# Designing a minibinder against an HxlR family regulator

This site asks a binder to handle charged and greasy surfaces side by side. The target, an HxlR family transcriptional regulator from Alphaproteobacteria, presents arginines and aspartates among aromatic rings, prolines and threonines, spread over helices, strands and loops.

Target sequence: MPDLSDQPCLIARSLALVGDAWSMLILRDAHAGLTRFDEFRKSLGIAPTILTRRLSALTDEGLLEKRRYSERPPRDEYVLTEAGRDFLPVLFSIGAWGRKHRNKNGVTRFFDAETGTEIDPVTIDRTTGAPIGTRPIRIAAPE

Starting design, an 85-residue helical minibinder: GLKEIIEEYLEYAKEAESVEEAKELAIDLVEQLMNYLEAIAGEDEEEEVLIEQLADQAYDNADKVEEEGNADALIDFLQDAVDSL

In silico complex, binder last:
Amino acid sequence: MPDLSDQPCLIARSLALVGDAWSMLILRDAHAGLTRFDEFRKSLGIAPTILTRRLSALTDEGLLEKRRYSERPPRDEYVLTEAGRDFLPVLFSIGAWGRKHRNKNGVTRFFDAETGTEIDPVTIDRTTGAPIGTRPIRIAAPE
Amino acid sequence: GLKEIIEEYLEYAKEAESVEEAKELAIDLVEQLMNYLEAIAGEDEEEEVLIEQLADQAYDNADKVEEEGNADALIDFLQDAVDSL
Repeated sequence: MPDLSDQPCLIARSLALVGDAWSMLILRDAHAGLTRFDEFRKSLGIAPTILTRRLSALTDEGLLEKRRYSERPPRDEYVLTEAGRDFLPVLFSIGAWGRKHRNKNGVTRFFDAETGTEIDPVTIDRTTGAPIGTRPIRIAAPE
Repeated sequence: GLKEIIEEYLEYAKEAESVEEAKELAIDLVEQLMNYLEAIAGEDEEEEVLIEQLADQAYDNADKVEEEGNADALIDFLQDAVDSL
């Protein structure tokens, strides 16, 4: 497999960081408010060694920030950065696709916390307002 | 190093004021051991195995602390580990 981080395709470059299930699920849980090692471990059922490696990678790449919140004993949180928070629409797009094509009984639902309205996400072209996938797409090589 | 990490948590465990605090210390130790394991990756395979064993034991003793209603299992575990290192 070629090194995805060097590809001209931004999807491939992004997958070099977030292209494994554990990294994606950690980001999902971080957006749900989990910040501590054991919270992620319990939520995911992930081996501690794997969890440490994924948290380190997400921190090194700037999606999480390790922050000390207790000195005695030393305790750290993994807090979303701006780049990490910007990943939320990506997670919701994955969820929207899954709701359409992988939906079974008992799926998690998301609501706007202030209005109580269920969130029904769609990806749009900012310039035209058109949903992505409804207009023809041309792909151009990098300049 | 490893011995210093265990010594520090032994002192925290002796100072714990509740079963919940003692259980949390055991879990915190697991994270610290995993961070140390990552820092020395590839340097000492025997130490890496020991660290993983200590992490498993820390989880086991968190369960024992809750089951027994006191911190003694955690303190005994940490003292034995210090004495072996």

All structures and binding effects here come from computation, and none has been measured. Each round's swaps are made in the binder and compared with the working design, the best so far.

## Round 1: I27L/M34F/Y59P

With I27L/M34F/Y59P, predicted binding is sharply reduced. Originally, I27 on binder helix 2 rests against target D38, and neighbouring M34 nestles against target P48, T49 and T52. Y59 on helix 3 lies against target P48 and R41, hydrogen bonding to the arginine. The variant has no reliable placement. Proline could disrupt helix 3, but the blame cannot be assigned.

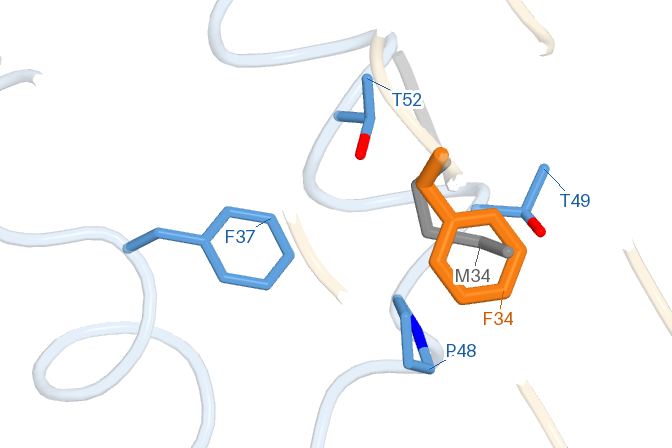
M34F beside target F37, P48, T49 and T52, with the old side chain gray, the new one orange and target residues blue. The close-ups each come from a single predicted structure, whose polar contacts are dashed; the text follows the consensus of the predictions, so the two can differ.

## Round 2: Y12H/D28L/E38G

Y12H/D28L/E38G greatly reduces predicted binding. Y12 on binder helix 1 normally covers the target's R72, P73 and P74 loop, while D28 on helix 2 forms a salt bridge with target R75. Binder E38 only grazes target T52 and R53. No convincing complex emerges, perhaps because a smaller ring, a lost charge and a helix-weakening glycine arrive together.

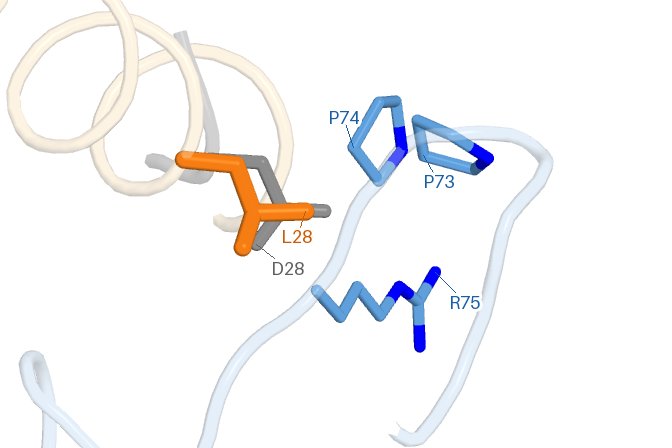
D28L near target P73, P74 and R75.

## Round 3: Y12I/M34F/Y59D

For Y12I/M34F/Y59D, predicted binding is again much reduced. Binder I12 keeps target R72 and P73 but loses P74, and F34 keeps target P48 and T49 but loses T52. Binder D59 gains a salt bridge to target R41 while giving up tyrosine's packing. The new charge pair apparently cannot offset the lost surface contact.

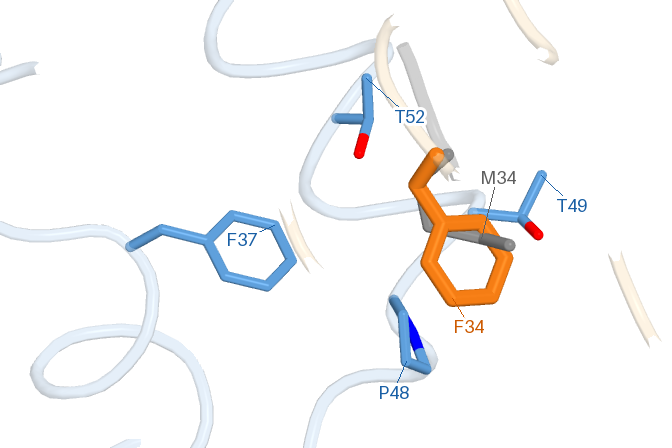
M34F with target F37, P48, T49 and T52.

## Round 4: M34Q

M34Q alone reduces predicted binding drastically, and the model cannot place the binder with confidence. Glutamine is close to methionine in size, but its amide needs hydrogen-bond partners. The target's P48, T49 and T52 patch probably prefers a flexible, nonpolar chain.

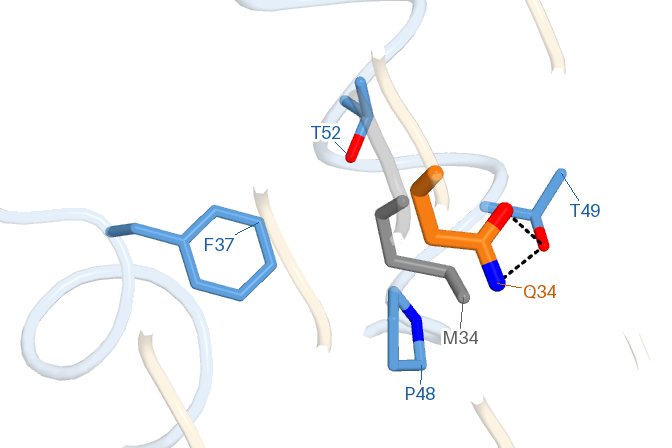
M34Q facing target F37, P48, T49 and T52.

## Round 5: I27N/V30F/M34Y

I27N/V30F/M34Y leaves predicted binding heavily reduced, with no dependable pose. Binder V30 originally just brushes target P48, which M34 also touches. Aromatic rings at both positions may crowd that proline, although the polar replacement for binder I27 could contribute too.

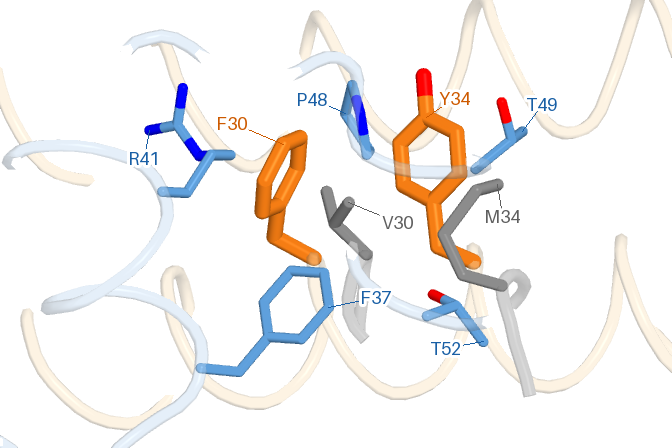
M34Y and V30F near target F37, R41, P48, T49 and T52.

## Round 6: E31I

With E31I, predicted binding is reduced. E31 on binder helix 2 lies against target F37 and hydrogen bonds to target Y78. Isoleucine keeps the F37 contact but cannot make that bond, and binder M34 also loses target P48. The glutamate's polar tip may help position the helix.

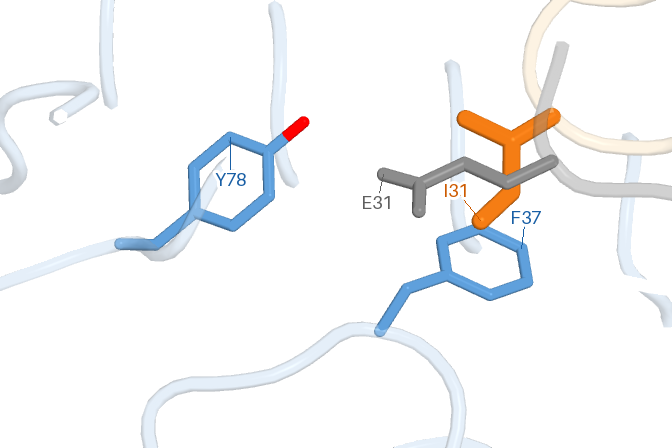
E31I beside target F37 and Y78.

## Round 7: N70T

N70T improves predicted binding and joins the working design. Neither asparagine nor threonine at this binder loop position touches the target consistently, so the contacts do not explain the gain.

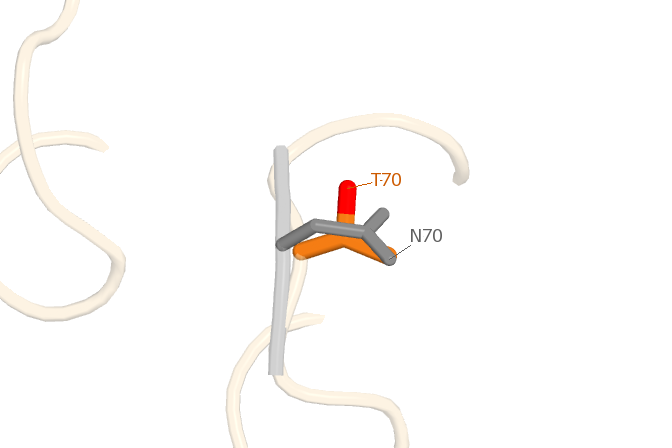
N70T, with no target residue close enough to draw.

## Round 8: M34Q

Tried with T70 in place, M34Q again leaves predicted binding severely reduced and the pose uncertain. The loop swap evidently does not compensate for losing methionine against target P48, T49 and T52.

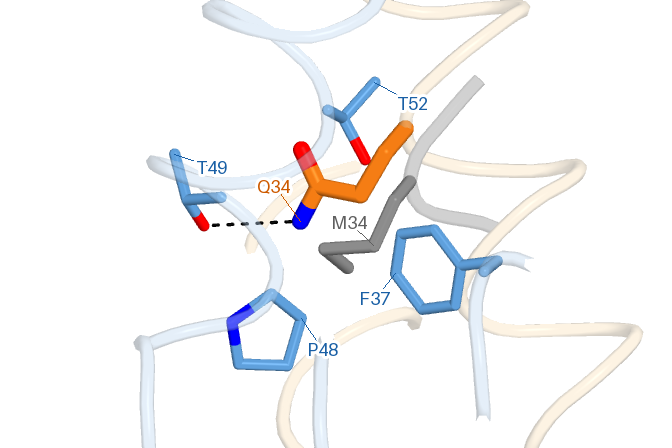
M34Q shown against target F37, P48, T49 and T52.

## Round 9: E15L/E31K/Y59E

Under E15L/E31K/Y59E, predicted binding is strongly reduced. Leucine cannot reproduce the salt bridge between E15 on binder helix 1 and target R72. Binder E31 sits near the like-charged target D76, so lysine there looks reasonable on paper, as does glutamate facing target R41. However, these replace side chains that both pack and hydrogen bond, and no trustworthy pose shows any new pairing.

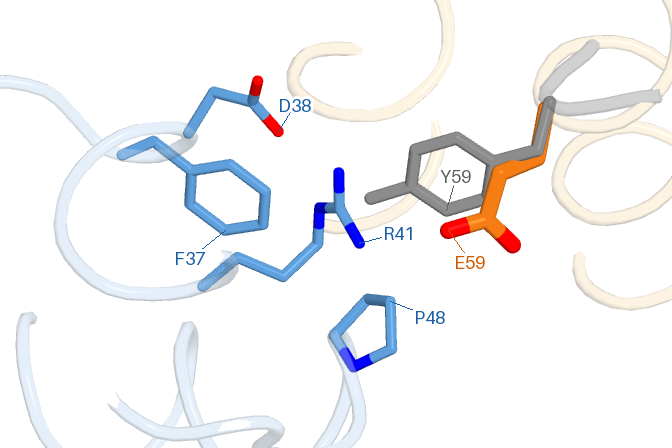
Y59E, laid onto the earlier design's pose, near target F37, D38, R41 and P48.

## Round 10: E15K

E15K reduces predicted binding. The salt bridge to target R72 disappears, and lysine finds no lasting partner. This arginine seems to want an opposite charge across from it.

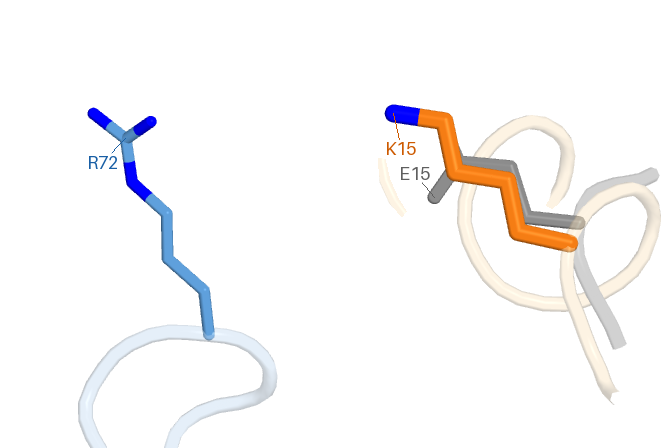
E15K near target R72.

## Round 11: E11W

After E11W, predicted binding is reduced. Neither side chain at this helix 1 position holds a target contact, but binder E15 loses its salt bridge with target R72. The bulky ring may disturb that pairing indirectly.

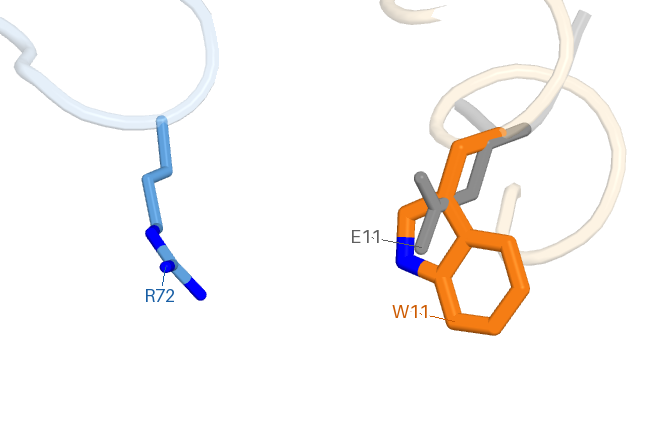
E11W and target R72.

## Round 12: Y12R/E24N/E52D

Y12R/E24N/E52D gives greatly reduced predicted binding and no credible placement. Arginine replaces the binder ring covering the target's proline loop, potentially putting positive charge near target R72. Asparagine removes binder E24's salt bridge with target R75, while E52 on binder helix 3 had only skimmed target T49. Their separate costs are unknown.

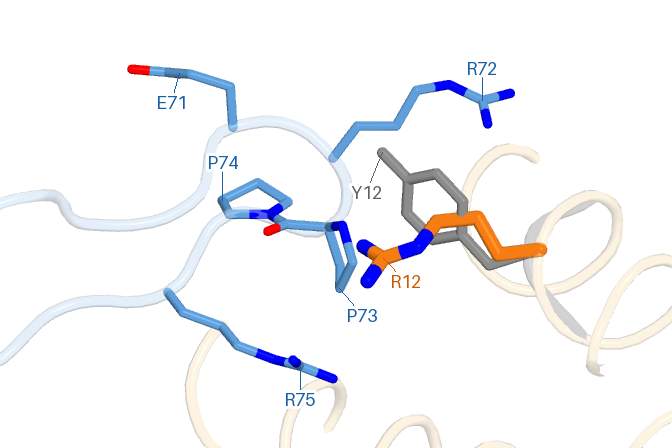
Y12R, laid onto the earlier design's pose, beside target E71, R72, P73, P74 and R75.

## Round 13: E21D/L25T/E38L

With E21D/L25T/E38L, all on binder helix 2, predicted binding is improved, and the trio carries forward. D21 forms a salt bridge to target R75, where E21 had no steady partner. T25 only brushes target P73 and R75, whereas leucine sat against P73.

In the working design, binder E38 touched target T52 and hydrogen bonded to S56. Leucine gives up that bond and lies against T52 and R53. Elsewhere, binder Y9 loses its packing with target P73, and binder E31 is no longer close to target D76. The new charge pair, the nonpolar contact and the eased repulsion could each contribute.

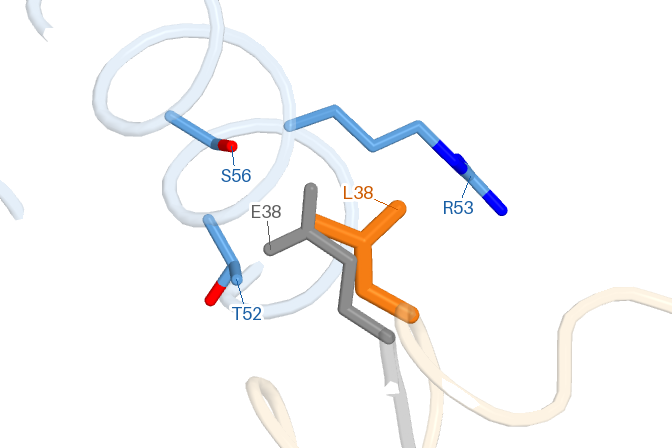
E38L against target T52, R53 and S56.

## Round 14: I27A/Q32A/N35W

I27A/Q32A/N35W improves predicted binding, so these helix 2 swaps enter the working design. Binder A27 still touches target D38, and position 32 has no stable contact before or after. Binder N35 scarcely reached target T52 and K66, but tryptophan spreads across T52, S56 and Y78 and hydrogen bonds to Y78.

A broad ring with a hydrogen-bond donor plausibly suits this hydroxyl-rich surface, although it is not tested alone. Binder M34 also gains target F37, while binder E31 is again near target D76.

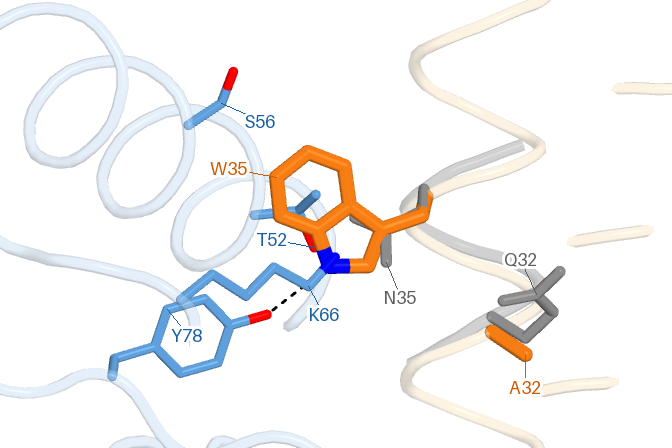
N35W and Q32A with target T52, S56, K66 and Y78.

## Round 15: L37A/L38V/Y59V

For L37A/L38V/Y59V, predicted binding is reduced by a wide margin. Binder A37 loses leucine's faint contact with target T49, and binder V38 hardly reaches target T52. V59 merely grazes target R41, without tyrosine's hydrogen bond. Shortening these side chains together probably leaves the interface underfilled.

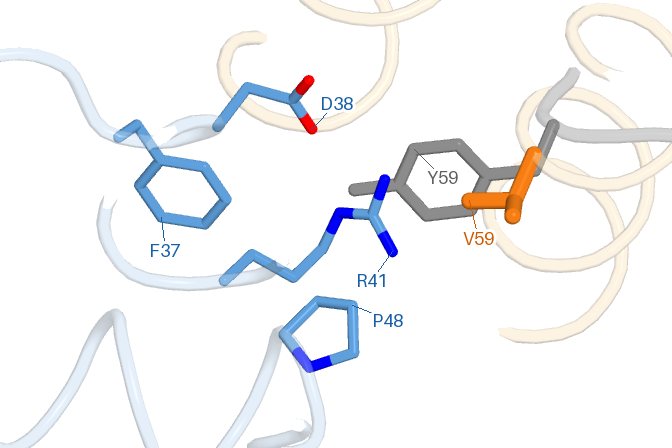
Y59V near target F37, D38, R41 and P48.

## Round 16: Y9R/E11S/E24Q

Y9R/E11S/E24Q leaves predicted binding essentially unchanged and is not kept. Binder R9 hydrogen bonds to the backbone of target P74, where tyrosine only brushed the loop. Binder S11 loses a marginal contact with target R72, and Q24 still touches target R75 but without a salt bridge. Gains and losses may cancel, or the remaining acids around R75 may suffice.

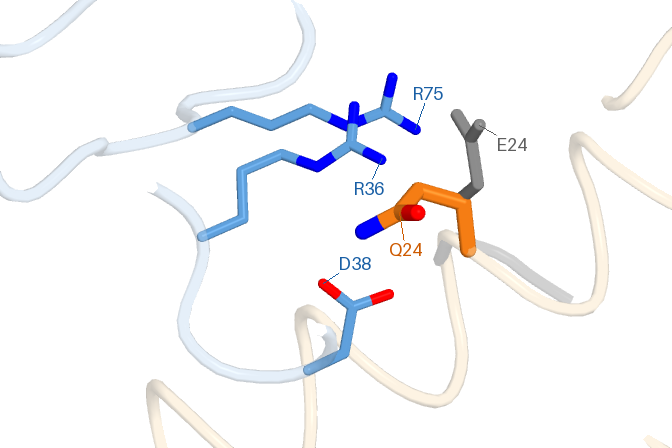
E24Q near target R36, D38 and R75.

## The resulting design

The best design comes from round 14 and carries E21D/L25T/I27A/Q32A/N35W/E38L/N70T. Its predicted binding is greatly improved over the start, with a confidently modelled interface.

Final sequence: GLKEIIEEYLEYAKEAESVEDAKETAADLVEALMWYLLAIAGEDEEEEVLIEQLADQAYDNADKVEEEGTADALIDFLQDAVDSL

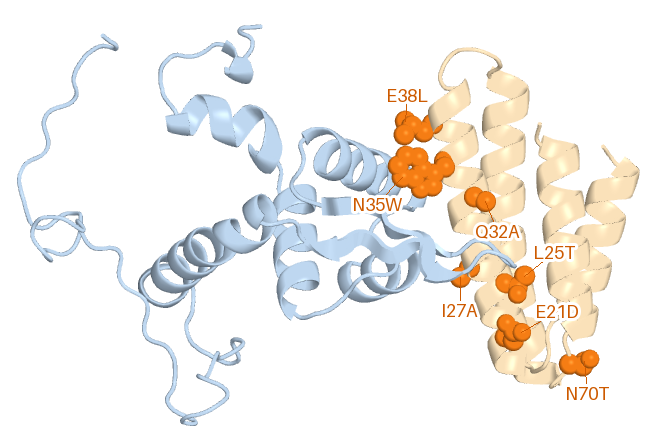
The whole final complex, with the target pale blue, the binder pale orange and side chains that differ from the start as orange spheres.

## What this target wants

The predictions favor a nonpolar center on binder helix 2, with flexible M34 against target F37, P48, T49 and T52. Single swaps support keeping that methionine, binder E31 for its hydrogen bond to target Y78, and binder E15 opposite target R72.

Grouped swaps give less certain support for the rest. Binder W35 covers target T52, S56 and Y78, with L38 alongside, and a small residue suffices at binder position 27. Binder D21, E24 and D28 surround target R75, with D28 also pairing with R36, although E24 appears negotiable. Tyrosines at binder positions 12 and 59 cover the target's proline loop and R41, respectively.

The predictions disfavor glutamine at binder position 34, lysine at 15, isoleucine at 31 and tryptophan at 11. More tentatively, avoid aromatic rings at 30 and 34, and avoid trading either interface tyrosine for a short or charged side chain.